The target is a GIY-YIG domain-containing protein from cyanobacteria (Cyanophyceae). Its site combines a helical face with neighboring loops and nonpolar strand residues.

Target sequence: MSLFDLKPNHCDPEQINPFTLRLEHPEFFTRPDDGNRTCLYFVIDNTLPLLLYVGETKQTPKERWPGVHDCREYIENYLALNYQYQIKTFVGIGFWWDTPIDRKARQQLEQKLIQRWKSPFNKECWKWWGKPFG

The binder is a nanobody, numbered sequentially along its chain, and starts as: QLQLVESGGGLVQAGGSLRLSCTASGSTYMMGWFRQGPGKEREFVASITVSSGRTYYVDSVKGRFTISRDNAKNTLYLQMNSLKSEDTAVYYCAAGSANYFDNFLHWGKGTRVTVSS

In silico complex, binder last:
């Protein structure tokens, strides 16, 4: 039984805990490409752990990740620094599929989660942490 | 499949220089060089990011090694100056795929560098 089996549909942001999600390694992600499925996604360093970024999309991972991504530069620099200092880490992506189809509602949920968790690579949080990597 | 092919290794006297090259067959996310000396674990040497061209170096090579990339040729370089006997190793080109938030998952076969005193 996964934690998704315990969550209500269109849930209160207080009930979404990204650190309980099954993390996909990006190379092995198998989400079907053909759905108009909507989700929230969470980029997580699973070693600390640390929630790095919150996003929303109706795109599949094949559609989303080959293109320009808002946090791409920050994740790349994060990984490079971990290598430089020989810090072992795993950065993965968690998905929450039970989200509103209406984009405004999904974006409002995304914003509440960003404010709740203060993920450092979301620009909305730079008032707390500063812009990553200067 | 992403293919990485290194070249430029060889025998050089201490104080000398070598330039390593690595040609990638497809898009990469981040590229870098690792090395493995005799009886040692593989260690990070240098990396360069695709997004901004930032470079990162292990402390032991700073000021002596320079990583660079020619995007038009899809080729990664490592200029190694002021070589020391402790730089003797097999040097590996490594890359992450542009499709993934991954660490270095793709590796070349390596090129041997021997620094004689």
């Amino acid at each position: 039984m996964s934690l998704f089996d315990l969550k209500p549909n269109h849930c209160d942001p207080e009930q979404i805990n990204p650190f309980t999600l099954r993390l996909e390694h990006p190379e092995f992600f198998t989400r079907p490409d053909d759905g108009n499925r909507t989700c929230l996604y969470f980029v997580i360093d699973n070693t600390l752990p640390l929630l790095l970024y919150v996003g929303e999309t109706k795109q599949t991972p094949k559609e989303r990740w080959p293109g320009v991504h808002d946090c791409r530069e920050y994740i790349e620099n994060y990984l490079a620094l971990n290598y430089q200092y020989q810090i072992k880490t795993f950065v993965g992506i968690g998905f929450w599929w039970d989200t509103p189809i209406d984009r405004k509602a999904r974006q409002q949920l995304e914003q509440k989660l960003i404010q709740r968790w203060k993920s450092p690579f979301n620009k909305e949080c730079w008032k707390w942490w500063g812009k990553p990597f200067g | 499949q992403l293919q990485l092919v290194e070249s430029g290794g060889g025998l050089v006297q201490a104080g000398g220089s070598l330039r390593l090259s690595c040609t990638a067959s497809g898009s990469t996310y981040m590229m870098g060089w690792f090395r493995q000396g005799p009886g040692k674990e593989r260690e990070f040497v240098a990396s360069i990011t695709v997004s901004s061209g930032r470079t990162y170096y292990v402390d032991s090579v700073k000021g002596r090694f320079t990583i660079s990339r020619d995007n038009a040729k899809n080729t990664l370089y490592l200029q190694m100056n002021s070589l020391k006997s402790e730089d003797t190793a097999v040097y590996y080109c490594a890359a992450g795929s542009a499709n993934y938030f991954d660490n270095f998952l793709h590796w070349g076969k390596g090129t041997r560098v021997t620094v004689s005193s």

All structures and binding effects here are computed and would need testing at the bench.

## Trial 1: S47T and T49I

In the starting binder, Ser47 has no steady partner and Thr49 grazes target Glu76. With S47T and T49I, the binder is predicted to grip far better and becomes the running best.

Thr47 rests on target Ala80, and Ile49 on Glu76 and Asn77. The pose shifts: binder Ser52 gains a hydrogen bond to target Glu73, while binder Tyr100 leaves Pro26. Added nonpolar surface probably fits the helix better, though neither mutation is tested alone.

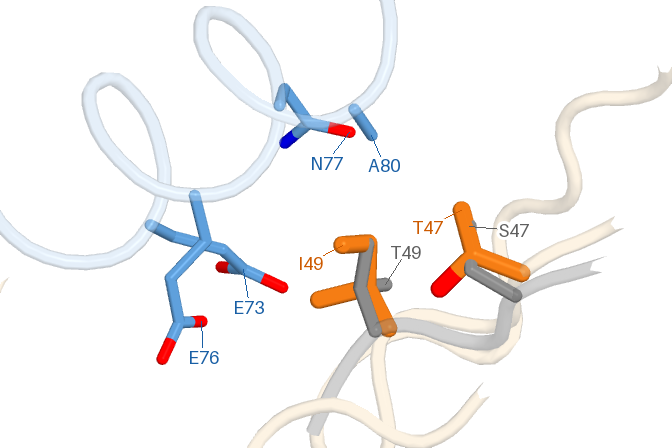
S47T and T49I beside target Glu73, Glu76, Asn77 and Ala80, with old side chains gray, new ones orange and target residues blue. In every panel, a dashed line is a polar contact in that particular model; the text counts only contacts that most of the models share.

## Trial 2: M30R and N99D

Binder Met30 lies against target Ala80; Asn99 touches target Glu27 and makes a backbone hydrogen bond to His25. The M30R/N99D variant shows a large loss in computed affinity.

No reliable pose emerges. Glu27 may repel the aspartate, and arginine may suit the nonpolar Ala80 poorly.

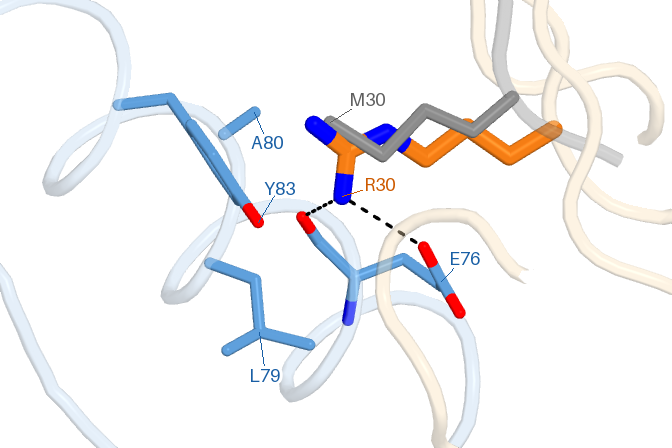
M30R beside target Glu76, Leu79, Ala80 and Tyr83.

## Trial 3: R54M and A98E

Binder Arg54 leans on target Phe133 and hydrogen-bonds to its backbone, while Ala98 brushes target Trp65. Were the binder to take on R54M and A98E, predicted binding would fall sharply.

The variant's placement is uncertain. Methionine cannot replace arginine's hydrogen bond, and a charge near Trp65 may add to the cost.

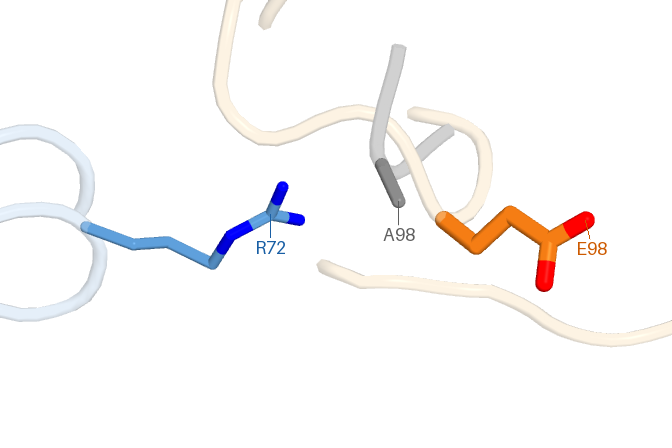
A98E near target Arg72, with the variant laid onto the earlier pose.

## Trial 4: I49K and Y100T

Binder Ile49 contacts target Glu76 and Asn77, and Tyr100 contacts target His25. In silico, the I49K/Y100T variant's affinity drops far below the running best.

Its contacts cannot be assigned with confidence. Lysine could pair with Glu76, but any such attraction apparently fails to offset replacing a branched hydrocarbon and an aromatic ring.

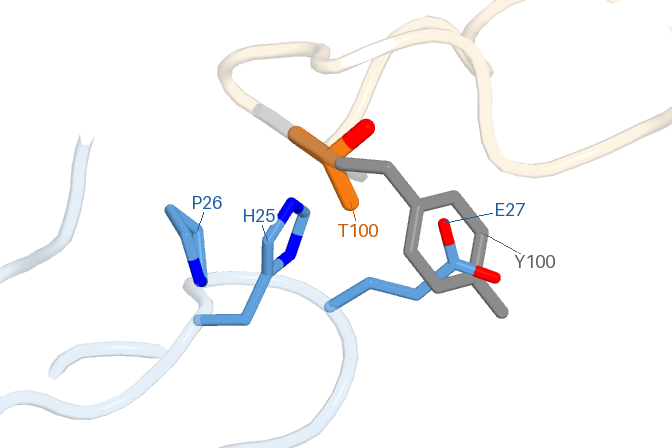
Y100T beside target His25, Pro26 and Glu27.

## Trial 5: I49S and Y100R

The same binder residues change: Ile49, against target Glu76 and Asn77, and Tyr100, against His25. With I49S and Y100R, the modelled grip is weaker.

Binder Ser49 and Ser51 hydrogen-bond to target Glu76, and Arg100 meets target Glu27. Binder Ser52 touches Glu73 but loses its hydrogen bond. The new polar contacts, which compete with water, may be worth less than the packing they replace.

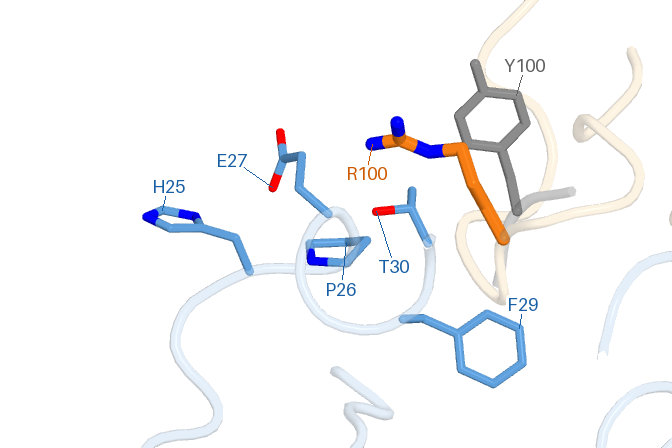
Y100R beside target His25, Pro26, Glu27, Phe29 and Thr30.

## Trial 6: A98Y and F101L

Binder Ala98 skims target Trp65, while Phe101 nestles among target Pro26, Val43, Trp65, Val91 and Ile93. For A98Y with F101L, predicted affinity is essentially unchanged, and the running best stands.

Tyr98 still only skims Trp65. Leu101 keeps Pro26, Trp65 and Ile93, suggesting that this hydrophobic patch can accept an aliphatic side chain.

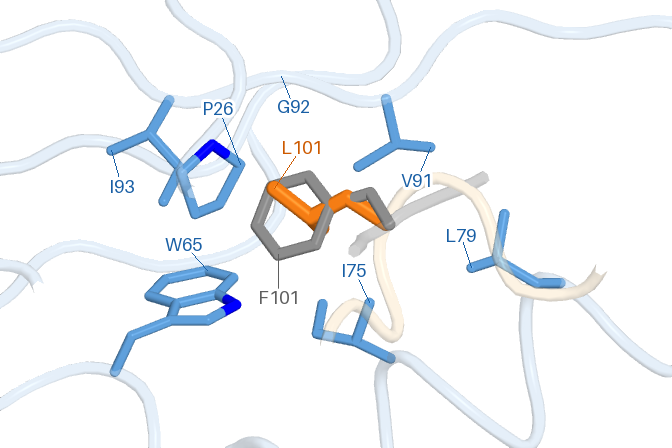
F101L among target Pro26, Trp65, Ile75, Leu79, Val91 and Ile93.

## Trial 7: R54Y and A98D

Binder Arg54 holds the backbone of target Phe133, and Ala98 sits at the edge of target Trp65. Adopting R54Y and A98D would bring a large loss of computed binding.

No dependable pose is found. As in trial 3, losing arginine coincides with gaining an acid at 98, so either could be responsible.

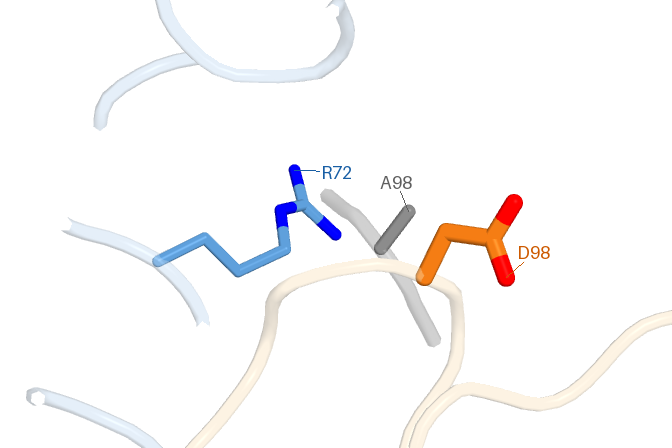
A98D near target Arg72, with the variant laid onto the earlier pose.

## Trial 8: A98G and Y100I

Binder Ala98 has only glancing contact with target Trp65, and Tyr100 rests on target His25. The A98G/Y100I variant's computed affinity improves over the running best, and both mutations are carried forward.

Ile100 now packs against target Trp65, Gly98 grazes Arg72, and binder Leu105 reaches target Glu27. Isoleucine plausibly extends the hydrophobic contact beside Phe101, while glycine may let the loop adjust; their contributions are not separated.

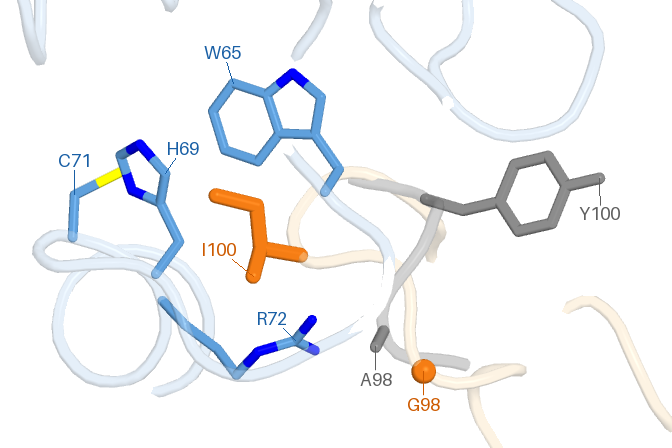
A98G and Y100I near target Trp65, His69, Cys71 and Arg72, with the old binder laid onto the new pose.

## Trial 9: M30T and R54L

Binder Met30 now spans target Glu76, Leu79 and Ala80, and Arg54 still bonds to the Phe133 backbone. With M30T and R54L, the binder is expected to hold far less well.

It cannot be placed reliably. Threonine may be too short to cover the helix, and leucine's side chain cannot donate a hydrogen bond.

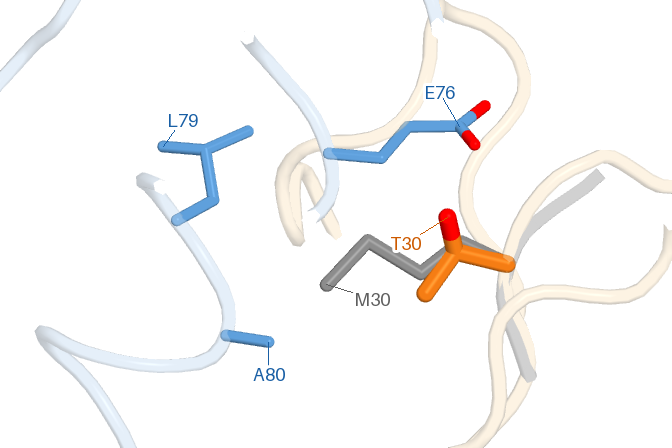
M30T beside target Glu76, Leu79 and Ala80, with the variant laid onto the earlier pose.

## Trial 10: T47S and I49F

Binder Thr47 contacts target Ala80, and Ile49 contacts Glu76. The T47S/I49F variant registers a large loss in predicted affinity.

The pose shifts, putting Phe49 across target Glu76, Leu79 and Ala80, and Ser47 against Tyr83. Binder Met30 trades Glu76 for Tyr83, Tyr29 leaves target Arg72, and Arg54 loses its bond to Phe133. The bulky ring may push the binder out of register, at a cost the new contacts do not repay.

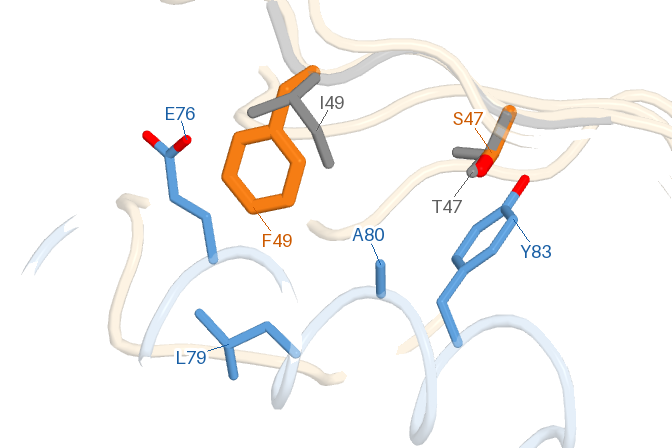
T47S and I49F beside target Glu76, Leu79, Ala80 and Tyr83, with the old binder laid onto the new pose.

## Trial 11: I49R and G98K

Binder Ile49 sits on target Glu76, and Gly98 brushes target Arg72. Were the binder to acquire I49R and G98K, modelled binding would weaken greatly.

The pose is unresolved. Arg72 may repel the lysine, and, as in trial 4, a long cation at 49 may be a poor substitute for compact packing.

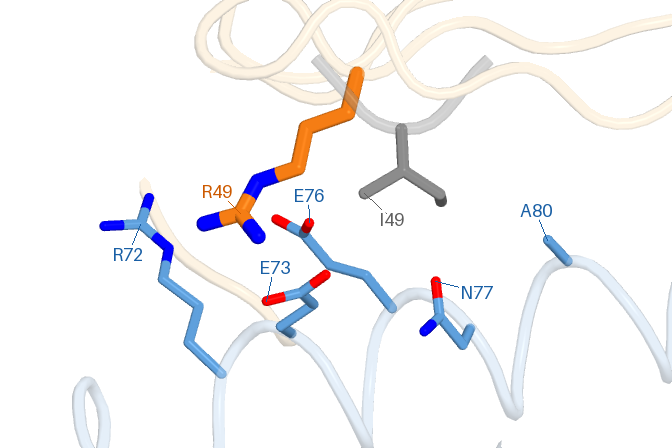
I49R beside target Arg72, Glu73, Glu76, Asn77 and Ala80.

## Trial 12: S52N and R54K

Binder Ser52 hydrogen-bonds to target Glu73, and Arg54 to the Phe133 backbone. In silico, the S52N/R54K variant's affinity declines relative to the running best.

Both bonds survive, and Asn52 adds packing against Glu73, although binder Leu105 loses target Glu27. These small differences do not clearly explain the decline.

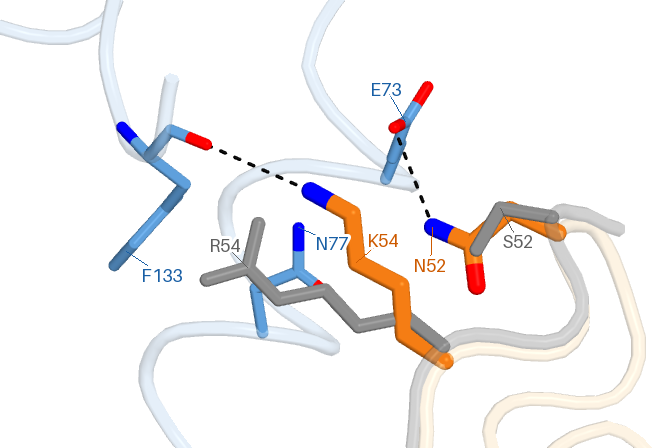
S52N and R54K beside target Glu73, Asn77 and Phe133.

## Trial 13: D102L and F104M

Binder Asp102 lies near the like-charged target Glu27, and Phe104 presses against target Tyr83. With D102L and F104M, the predicted grip is far weaker.

No trustworthy pose results. Losing the aromatic contact may outweigh any relief of repulsion, or Asp102 may help shape its loop.

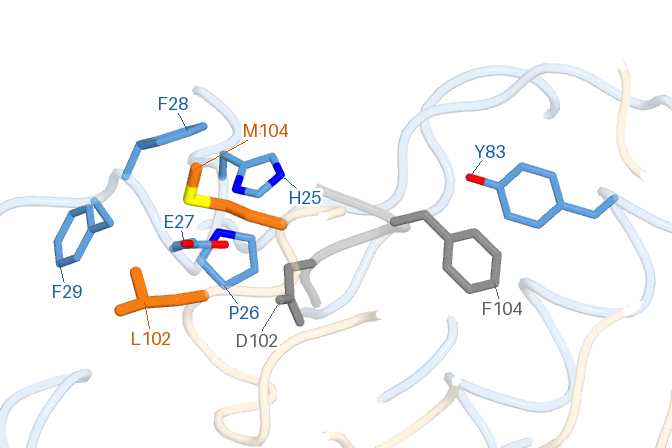
D102L and F104M near target His25 to Phe29 and Tyr83, with the variant laid onto the earlier pose.

## Trial 14: F101N and F104P

Binder Phe101 contacts target Pro26, Val43, Trp65, Ile75 and Ile93, while Phe104 meets Tyr83. For F101N with F104P, the computed result is a large loss in affinity.

The binder takes a different pose, with Asn101 grazing target Phe90 and Pro104 against Lys88. Removing both rings probably unmoors the loop, which proline may also distort.

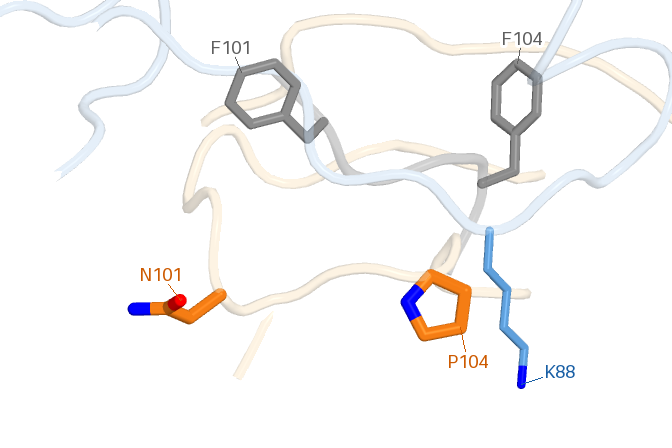
F101N and F104P with target Lys88, the old binder laid onto the new pose.

## Trial 15: I49T and F101N

Binder Ile49 rests on target Glu76, and Phe101 covers the patch around target Trp65 and Ile93. Taking on I49T and F101N would reduce predicted binding.

Thr49 keeps Glu76, but Asn101 leaves the patch for target His25. Binder Val50 and Ser51 gain backbone hydrogen bonds to Glu76, which Met30 no longer touches. Lost hydrophobic burial is a likely cause, though both mutations may contribute.

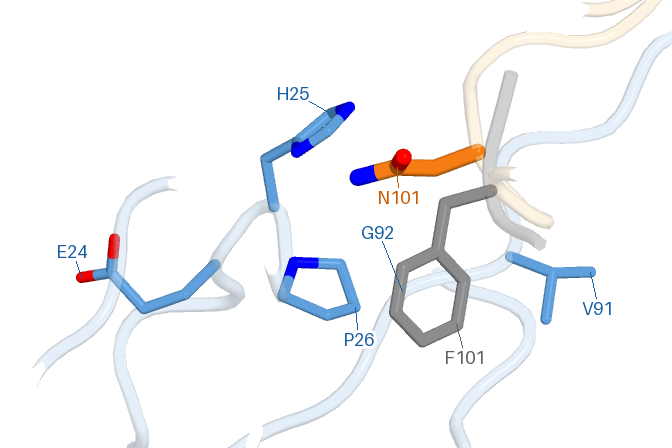
F101N near target Glu24, His25, Pro26 and Val91, with the old binder laid onto the new pose.

## What the target wants

The best design carries S47T, T49I, A98G and Y100I. It is predicted to bind far better than the start, with moderate confidence in the modelled interface.

Final sequence: QLQLVESGGGLVQAGGSLRLSCTASGSTYMMGWFRQGPGKEREFVATIIVSSGRTYYVDSVKGRFTISRDNAKNTLYLQMNSLKSEDTAVYYCAAGSGNIFDNFLHWGKGTRVTVSS

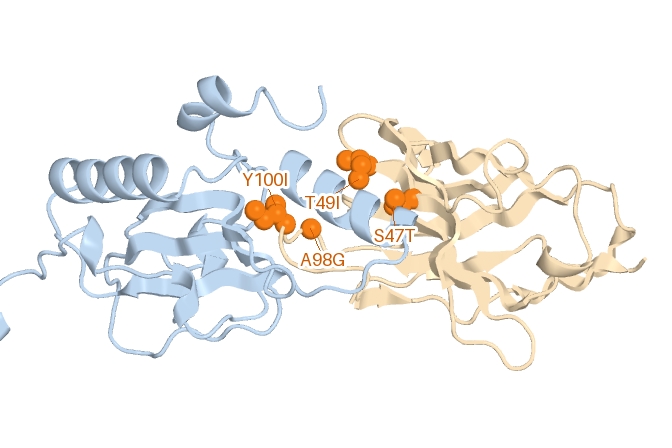
The final complex, with the target pale blue, the binder pale orange and side chains that differ from the start as orange spheres.

Because the mutations come in pairs, preferences at single positions are inferences. Along the target helix, the predictions favor binder Met30 with compact, branched Thr47 and Ile49, covering Glu76, Leu79 and Ala80. Nearby, they favor Ser52 and Arg54 as hydrogen-bond donors to target Glu73 and the Phe133 backbone.

Around target Trp65, they favor hydrophobic side chains: isoleucine at binder position 100, accompanied by glycine at 98, and phenylalanine or possibly leucine at 101. Target Tyr83 is met by the rings of binder Phe104, Phe34 and Phe44, the latter two untested.

The predictions disfavor variants that put charge at binder position 49 or 98, a large ring at 49 or asparagine at 101, and those that replace Met30, Arg54 or Phe104. Despite the site's glutamates, they favor well-fitted nonpolar packing over added positive charge.